# Mutations in a minibinder for hydrogenase maturation protease

The target is hydrogenase maturation protease from Gammaproteobacteria.

Target sequence: MSHLHQALGVFGIGSAGGIDALGWAAVDYLHTALCDHPAAGCIRWYISRAPADMLPRWDGLDRVILLDAMPVTGPDAGPRWVTPQALEAAGGLSSHGLGIREAVELAAALGMRPRLLILGLGVDPEAGQTPADWLAQQGPALTHAVTARLQDMQSDEAL

Starting minibinder: QEEEDYFRSVQRIFDLVEKRIPKLSSPQKKAALRFFLKLWKEFPSGFNFYSHSDSSSSSSEDSINRSELTERFKKMLKSLVKALFEDEEEQ

The predicted pose of the binder on its target:
């Protein structure tokens, strides 16, 4: 059975074409890597093009993890947990349309207040990587970051 | 497939907000207005994230979907502005 009692949604933000699809590819990678995880049955997996189209799916979720590509310099590549402010400051790849701040404000006005966590997928735009290239190097770190966070969530629910 | 899921998700946002306008406070109505104005500004042709994609993105179904969303968007903005104006008169 599930080891999480609160509903979790994981959203990969991206768009078609090259490294812009990294958030989508990361969701697919994690879904596969975590298929045998005890909490897998309580995780809903989504891809989105922008924060605006994910909001209707927040209904009924207690927690949301966003995966979004985040420009960094080469030595800083890899996943990292960030605040919405840090993602906006770095120029996250999903920042073209509606910002995360506006989406969170609207969600709250609609009575949807999941705990929001953002996993920035640090990618050097000059490296010329495909999503597959990035995941070959960073996939294990990505999986570890998420599984460690799931353990924290399980501990919080037990208390 | 992905495009259809996107349209369905966006239509649901319109449904949720339209249903709740009478229950929203003035600050909440302003937050909704900022959301929809920013969304409209960034995607004036409607919600077409596939503009750089294959030739299938220019189908007549896509044009109809964009026109429908544009009309819903105009209606939403009008409703929010009207409700905010009425709040001001009642305060």
């Amino acid at each position: 059975m599930s080891h999480l009692h609160q509903a979790l949604g994981v959203f990969g933000i991206g768009s078609a074409g090259g490294i812009d699809a990294l958030g989508w590819a990361a969701v697919d990678y994690l879904h596969t890597a975590l298929c045998d995880h005890p909490a897998a049955g309580c995780i809903r997996w989504y891809i989105s093009r922008a924060p605006a189209d994910m909001l209707p799916r927040w209904d009924g979720l207690d927690r949301v993890i966003l995966l979004d590509a985040m420009p960094v310099t080469g030595p800083d590549a890899g996943p990292r947990w960030v605040t919405p402010q840090a993602l906006e400051a770095a120029g996250g790849l999903s920042s073209h349309g509606l910002g995360i701040r506006e989406a969170v404000e609207l969600a709250a006005a609609l009575g949807m207040r999941p705990r929001l966590l953002i996993l920035g997928l640090g990618v050097d735009p000059e490296a010329g990587q495909t999503p597959a290239d990035w995941l070959a190097q960073q996939g294990p770190a990505l999986t570890h970051a998420v599984t460690a966070r799931l353990q924290d969530m399980q501990s919080d629910e037990a208390l | 497939q992905e495009e259809e899921d996107y349209f369905r998700s966006v239509q649901r946002i319109f449904d949720l907000v339209e249903k709740r306008i009478p229950k929203l406070s003035s600050p909440q109505k302003k937050a909704a207005l900022r959301f929809f104005l920013k969304l409209w500004k960034e995607f004036p042709s409607g919600f077409n994230f596939y503009s750089h994609s294959d030739s299938s993105s220019s189908s007549s179904e896509d044009s109809i979907n964009r026109s429908e969303l544009t009309e819903r968007f105009k209606k939403m903005l009008k409703s929010l502005v009207k409700a905010l104006f009425e709040d001001e008169e009642e305060q």

All structures and binding outcomes here are computer predictions, not laboratory measurements.

## p.Asp5Tyr and p.Tyr6Trp

What happens when two neighboring positions in the binder's first helix receive larger, aromatic side chains?

Predicted affinity is essentially unchanged. Aromatic rings offer broad surfaces for packing, but the model cannot place the binder reliably on the target either with or without these mutations, so there are no dependable contacts to compare. The starting sequence remains the template, meaning the best design so far, on which the next candidate is built.

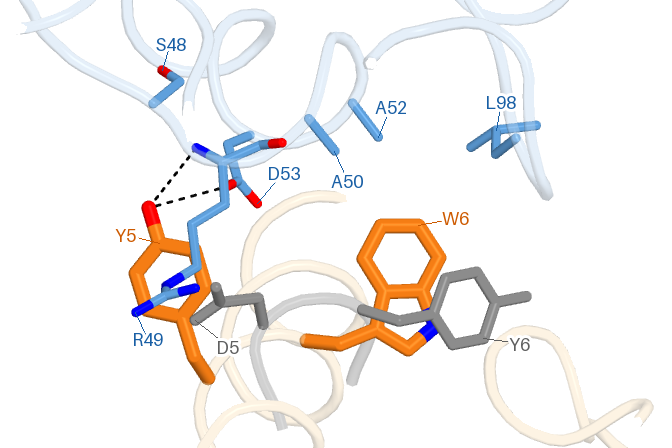
Close-up of p.Asp5Tyr and p.Tyr6Trp near target Arg49, Ala52 and Asp53, with the old binder laid onto the new pose, old side chains in gray, new ones in orange and target residues in blue. Each close-up shows one of several predicted models, with close polar atoms joined by dashes; some don't hold up in repeat predictions, and the text doesn't count them.

## p.Arg20Thr

How does the binder fare with threonine in place of arginine farther along the first helix?

The calculation disfavors this candidate, and the template stays. Threonine gives up arginine's reach and positive charge, and its branching close to the backbone is less suited to a helix. Either could matter, but neither design has a well-defined binding position, so contacts cannot explain the result.

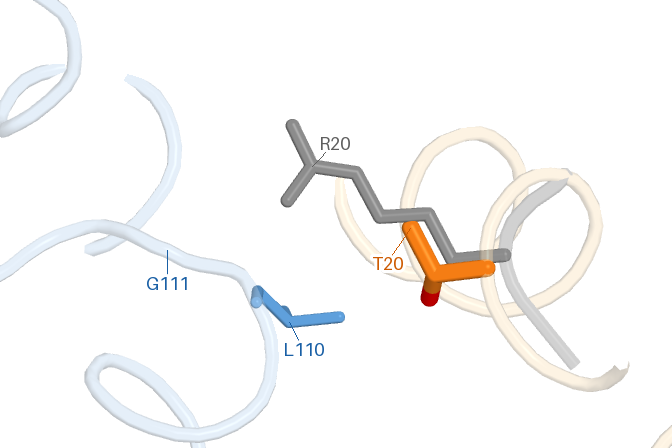
Close-up of p.Arg20Thr with target Leu110 and Gly111.

## p.Gln28Asp

What does a shorter, acidic side chain do at position 28, in the binder's second helix?

Predicted affinity is higher, and p.Gln28Asp is carried forward. With Gln28 the binder's placement is uncertain, whereas it now settles against the target, with Asp28 resting on target Ala109. Such a modest contact hardly explains the gain. Aspartate often stabilizes the beginning of a helix, so one possibility is that it steadies the binder's own structure.

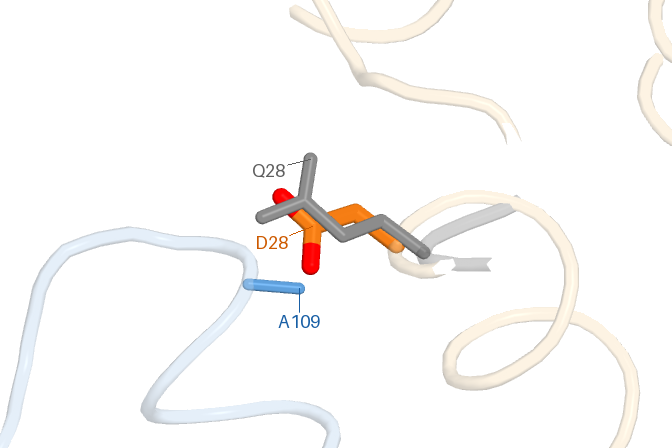
Close-up of p.Gln28Asp with target Ala109.

## p.Tyr6Val and p.Arg34Tyr

What follows from putting valine at position 6 in the first helix and tyrosine at position 34 in the second?

The pair is strongly disfavored by the calculation and is dropped. In the template, binder Tyr6 lies against target Arg49 and Asp53, and binder Arg34 forms a salt bridge with target Glu105. The candidate no longer docks in a reliable way. Valine has much less surface than the ring it replaces, and tyrosine lacks the charge for a salt bridge, so either mutation could be responsible.

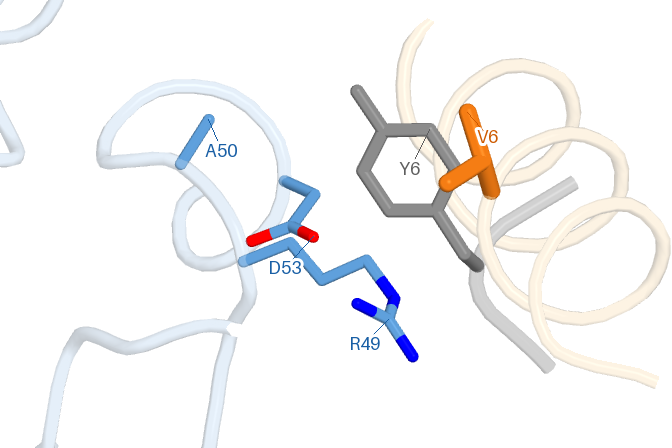
Close-up of p.Tyr6Val with target Arg49, Ala50 and Asp53.

## p.Tyr6Phe and p.Phe35Tyr

Does it matter if the first helix loses a hydroxyl group at position 6 while the second gains one at position 35?

Predicted affinity is much lower, so neither mutation is kept. The template's Tyr6 touches target Arg49 and Asp53, while its Phe35 nestles among target Ala52, Leu55, Glu102, Ala103 and Leu106. After the exchange, the binder's position becomes uncertain. A hydroxyl could be costly in the largely nonpolar surroundings of position 35, although the loss of the one at position 6 may also contribute.

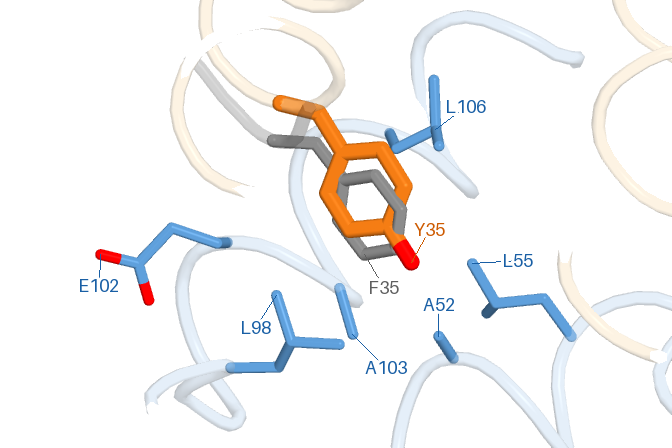
Close-up of p.Phe35Tyr with target Ala52, Leu55, Leu98, Glu102, Ala103 and Leu106.

## p.Arg34Asn

What is the effect of asparagine at binder position 34, with nothing else changed?

This candidate is heavily disfavored by the calculation, leaving the template as it is. Binder Arg34 pairs with target Glu105, but asparagine is shorter and neutral, and the model loses any clear placement of the binder. Since this mutation stands alone, it suggests that a long, positive side chain here helps hold the second helix in position. The same loss may have contributed when p.Arg34Tyr was tried.

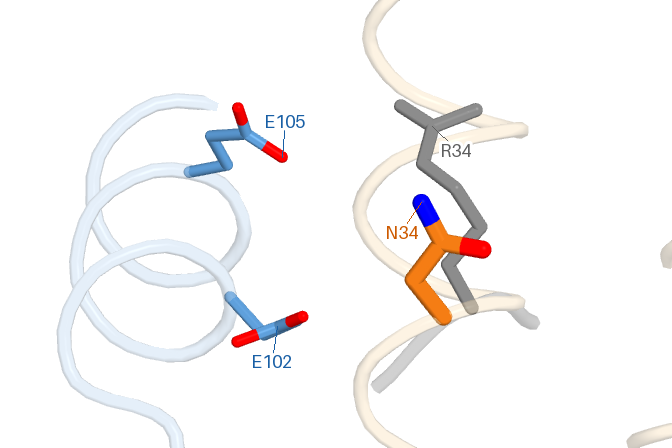
Close-up of p.Arg34Asn with target Glu102 and Glu105.

## p.Ala31Val

How does the second helix respond when its alanine at position 31 grows into valine?

The calculation favors the mutation, and it joins the template. Binder Ala31 touches target Glu105, while Val31 keeps that contact and also reaches target Ala109. The added methyl groups probably fill spare room between the helices. The first helix gains contacts too: binder Ser9 forms a hydrogen bond to the backbone of target Asp53, and binder Ile13 meets target Ala52. The whole binder may be sitting more snugly.

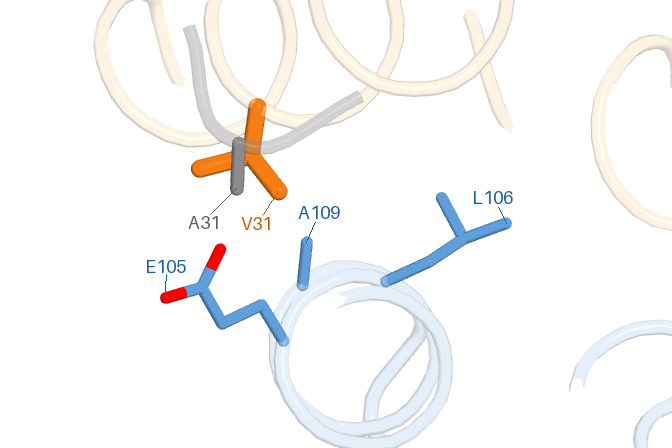
Close-up of p.Ala31Val with target Glu105, Leu106 and Ala109.

## p.Asp5Glu and p.Phe35Arg

What comes of lengthening the acidic side chain at binder position 5 and placing arginine at position 35?

Predicted affinity falls sharply, and the candidate is set aside. The template's Asp5 has no consistent partner on the target, but its Phe35 presses against target Ala52, Leu98 and Leu106. With both mutations, no dependable binding arrangement remains. Putting a charge into that hydrophobic patch is the likelier cause, though the two changes are not tested separately.

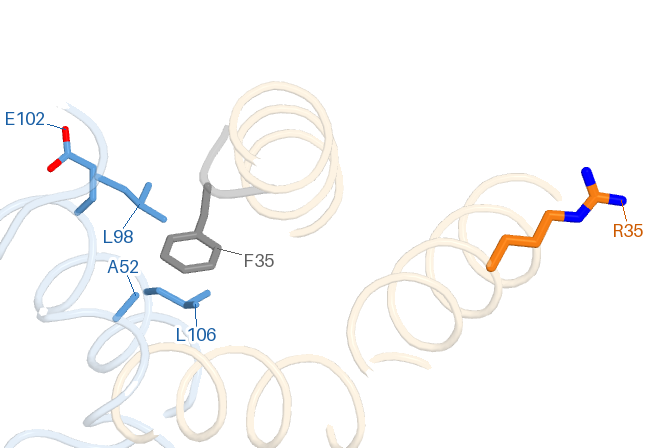
Close-up of p.Phe35Arg with target Ala52, Leu98, Glu102 and Leu106, showing the candidate laid onto the earlier design's pose.

## p.Ala32Pro and p.Phe35Trp

What happens when the second helix receives both a proline and a tryptophan?

The calculation disfavors them by a wide margin, and the template is retained. Binder Ala32 only grazes target Leu106, while binder Phe35 contacts Ala52, Leu98 and Leu106 on the target. The candidate cannot be placed with confidence. Proline lacks the backbone hydrogen that a helix uses for bonding, and tryptophan needs more room than phenylalanine, so distortion and crowding are both plausible.

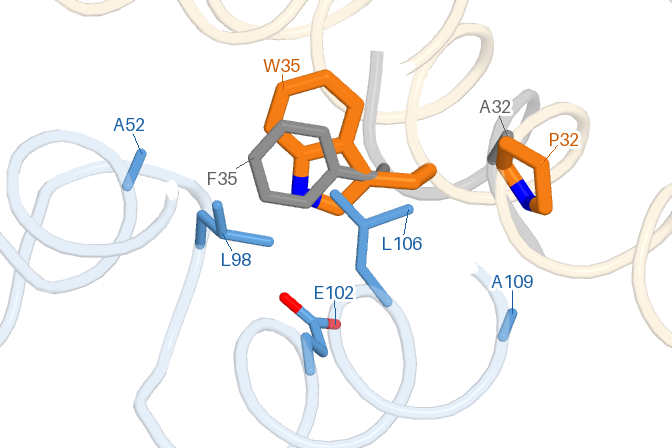
Close-up of p.Phe35Trp and p.Ala32Pro with target Ala52, Leu98, Glu102, Leu106 and Ala109.

## p.Asp5Gln and p.Leu16Met

How does the first helix do with glutamine at position 5 and methionine at position 16?

This candidate has higher predicted affinity and becomes the template, with both mutations. Binder Leu16 contacts target Leu55 and Leu110. Met16 keeps Leu110, leaves Leu55 and reaches target Pro56 and Met112, suggesting that a longer, flexible side chain suits this spread of nonpolar residues. Binder position 5 makes no lasting contact before or after, but removing its charge could still help, so the gain cannot be assigned to methionine alone.

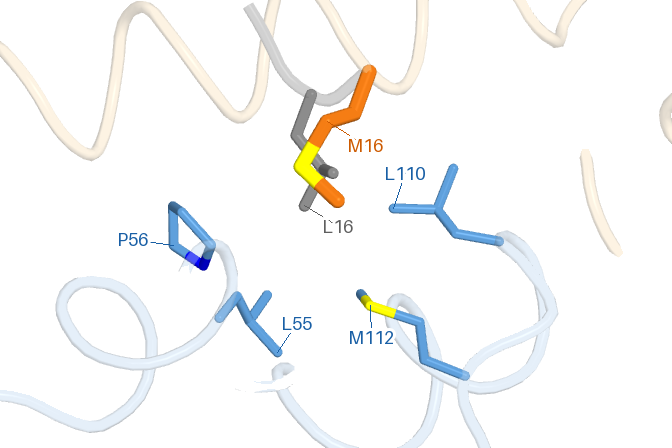
Close-up of p.Leu16Met with target Leu55, Pro56, Leu110 and Met112.

## p.Phe35Trp

What does tryptophan do at binder position 35 when it is the only mutation?

Predicted affinity is lower, and phenylalanine stays. Binder Phe35 contacts target Ala52, Leu55, Leu98, Glu102 and Leu106. Trp35 retains Leu98, Glu102 and Leu106 but misses Ala52 and Leu55, and binder Val17 also loses touch with target Leu106. The larger ring seems unable to settle as deeply. The binder does remain docked, which hints that proline added to the earlier setback, although the template has changed since then.

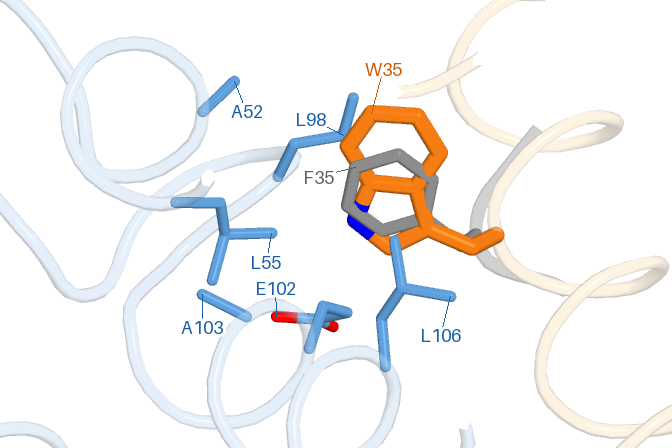
Close-up of p.Phe35Trp with target Ala52, Leu55, Leu98, Glu102, Ala103 and Leu106.

## p.Arg20Gly

What if binder position 20 has no side chain at all?

The mutation is strongly disfavored by the calculation and is not kept. Binder Arg20 lies along target Leu110 and donates a hydrogen bond to its backbone, whereas Gly20 makes no stable contact. Glycine also tends to loosen helices. Together with the threonine result, this suggests that the position benefits from a long side chain that is comfortable in a helix.

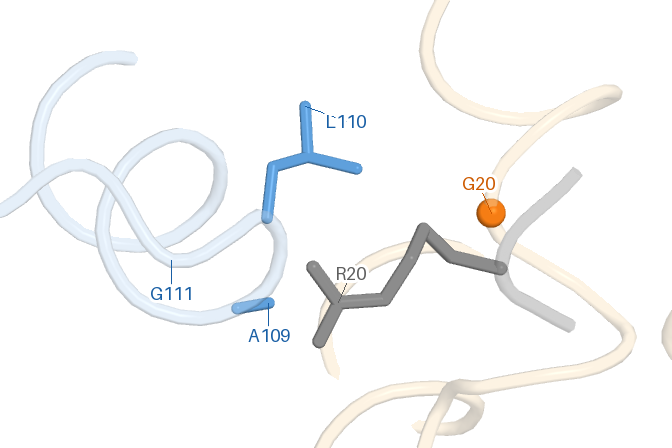
Close-up of p.Arg20Gly with target Ala109, Leu110 and Gly111.

## p.Arg20Lys and p.Leu24Phe

What results from lysine at binder position 20 together with phenylalanine in the loop between the first two helices?

The calculation favors this pair, and both mutations enter the template. Binder Lys20 still lies against target Leu110, though without arginine's backbone hydrogen bond. Where binder Leu24 merely brushes target Ala109, Phe24 covers both Ala109 and Leu110. Binder Val31 also gains contact with target Leu106. The broader nonpolar coverage plausibly outweighs the missing hydrogen bond, but neither mutation is tested alone.

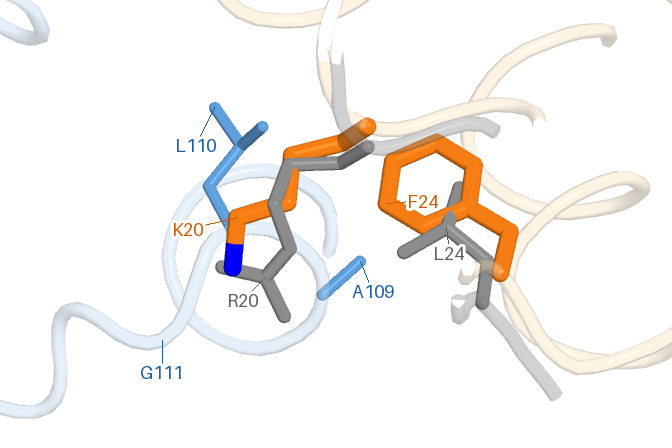
Close-up of p.Arg20Lys and p.Leu24Phe with target Ala109, Leu110 and Gly111.

## p.Val31Tyr

How does an aromatic side chain compare with valine at position 31 of the binder's second helix?

Predicted affinity is far lower, so valine is retained. Binder Val31 contacts target Glu105 and Leu106, while Tyr31 touches only Glu105. Alongside the gain from replacing alanine, this points to a space that accommodates a compact, branched group but is too tight for a long ring.

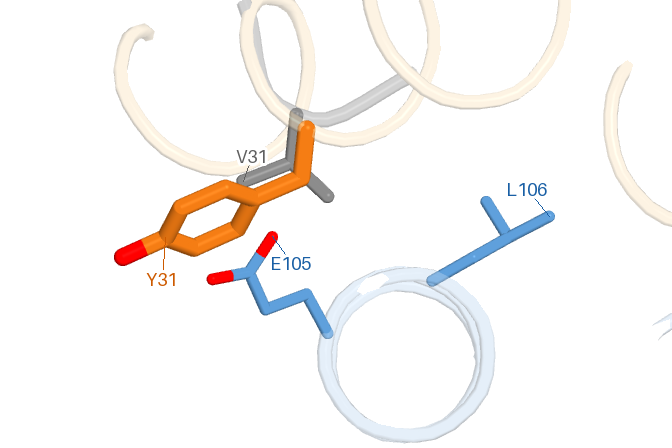
Close-up of p.Val31Tyr with target Glu105 and Leu106.

## p.Ile13Met and p.Glu42Lys

What is the outcome of methionine at position 13 in the first helix, combined with a charge reversal at position 42 in the second?

The candidate is disfavored by the calculation, and the template stands. Binder Ile13 contacts target Leu55 and Pro56, and Met13 trades Leu55 for Ala52. Binder Glu42 rests on target Gly97, which Lys42 scarcely reaches.

Elsewhere, binder Val10 gains target Asp53, but the binder's Glu2, Met16 and Val31 lose the target's Trp24, Leu110 and Leu106, respectively. These scattered changes suggest that the binder shifts at the expense of hydrophobic packing, and either mutation could drive the shift.

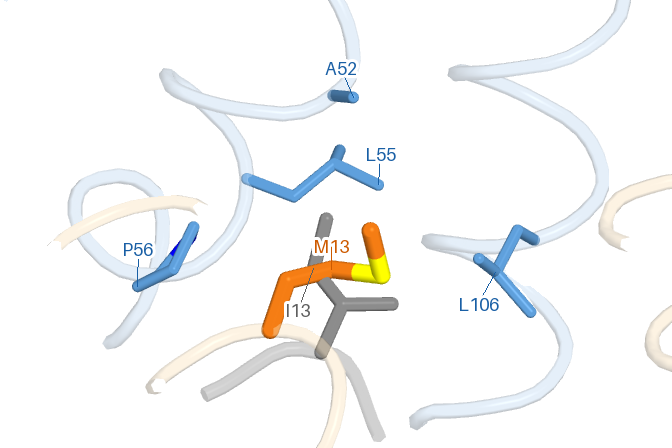
Close-up of p.Ile13Met with target Ala52, Leu55, Pro56 and Leu106.

## The final design

The best design overall carries p.Asp5Gln, p.Leu16Met, p.Arg20Lys, p.Leu24Phe, p.Gln28Asp and p.Ala31Val. Its predicted affinity is far higher than that of the starting sequence, and its interface is modelled with confidence.

Final sequence: QEEEQYFRSVQRIFDMVEKKIPKFSSPDKKVALRFFLKLWKEFPSGFNFYSHSDSSSSSSEDSINRSELTERFKKMLKSLVKALFEDEEEQ

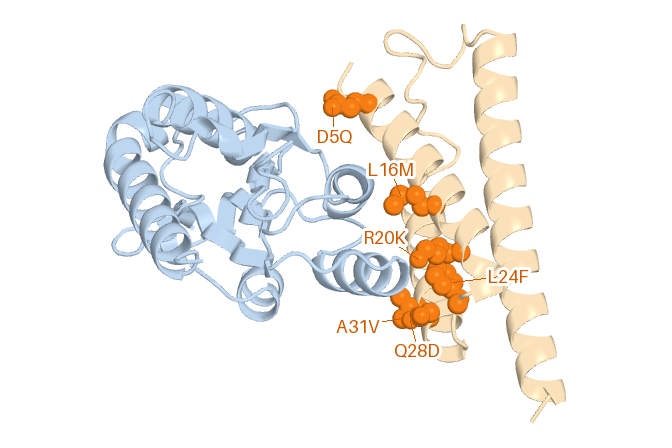
The whole final complex, with the target in pale blue, the binder in pale orange and side chains that differ from the start as orange spheres.

## What the predictions favor against this target

The predictions favor a hydrophobic center shared by two binder helices and their connecting loop. Binder Phe35 sits among target Ala52, Leu55, Leu98, Glu102 and Leu106, and every candidate that replaces it fares worse. Binder Val31 supplies a compact side chain against target Glu105 and Leu106. The binder's Ile13, Met16, Val17 and Phe24 together cover the target's Leu55, Pro56, Leu106, Ala109, Leu110 and Met112.

Around this center, the calculation prefers a long side chain at binder position 20, beside target Leu110, and aspartate over glutamine at position 28. Binder Arg34 and Lys38 form salt bridges with target Glu105 and Glu102, respectively, though only Arg34 is tested. Binder Tyr6 and Ser9 meet target Asp53, and Gln5 and Ser9 reach target Arg57 in the final model.

The clearest things to avoid in the binder are oversized rings at positions 31 and 35, short side chains at position 20 and loss of the long, positive side chain at position 34. Polar or charged groups at position 35 and proline at position 32 also look unfavorable, although that evidence comes only from paired mutations.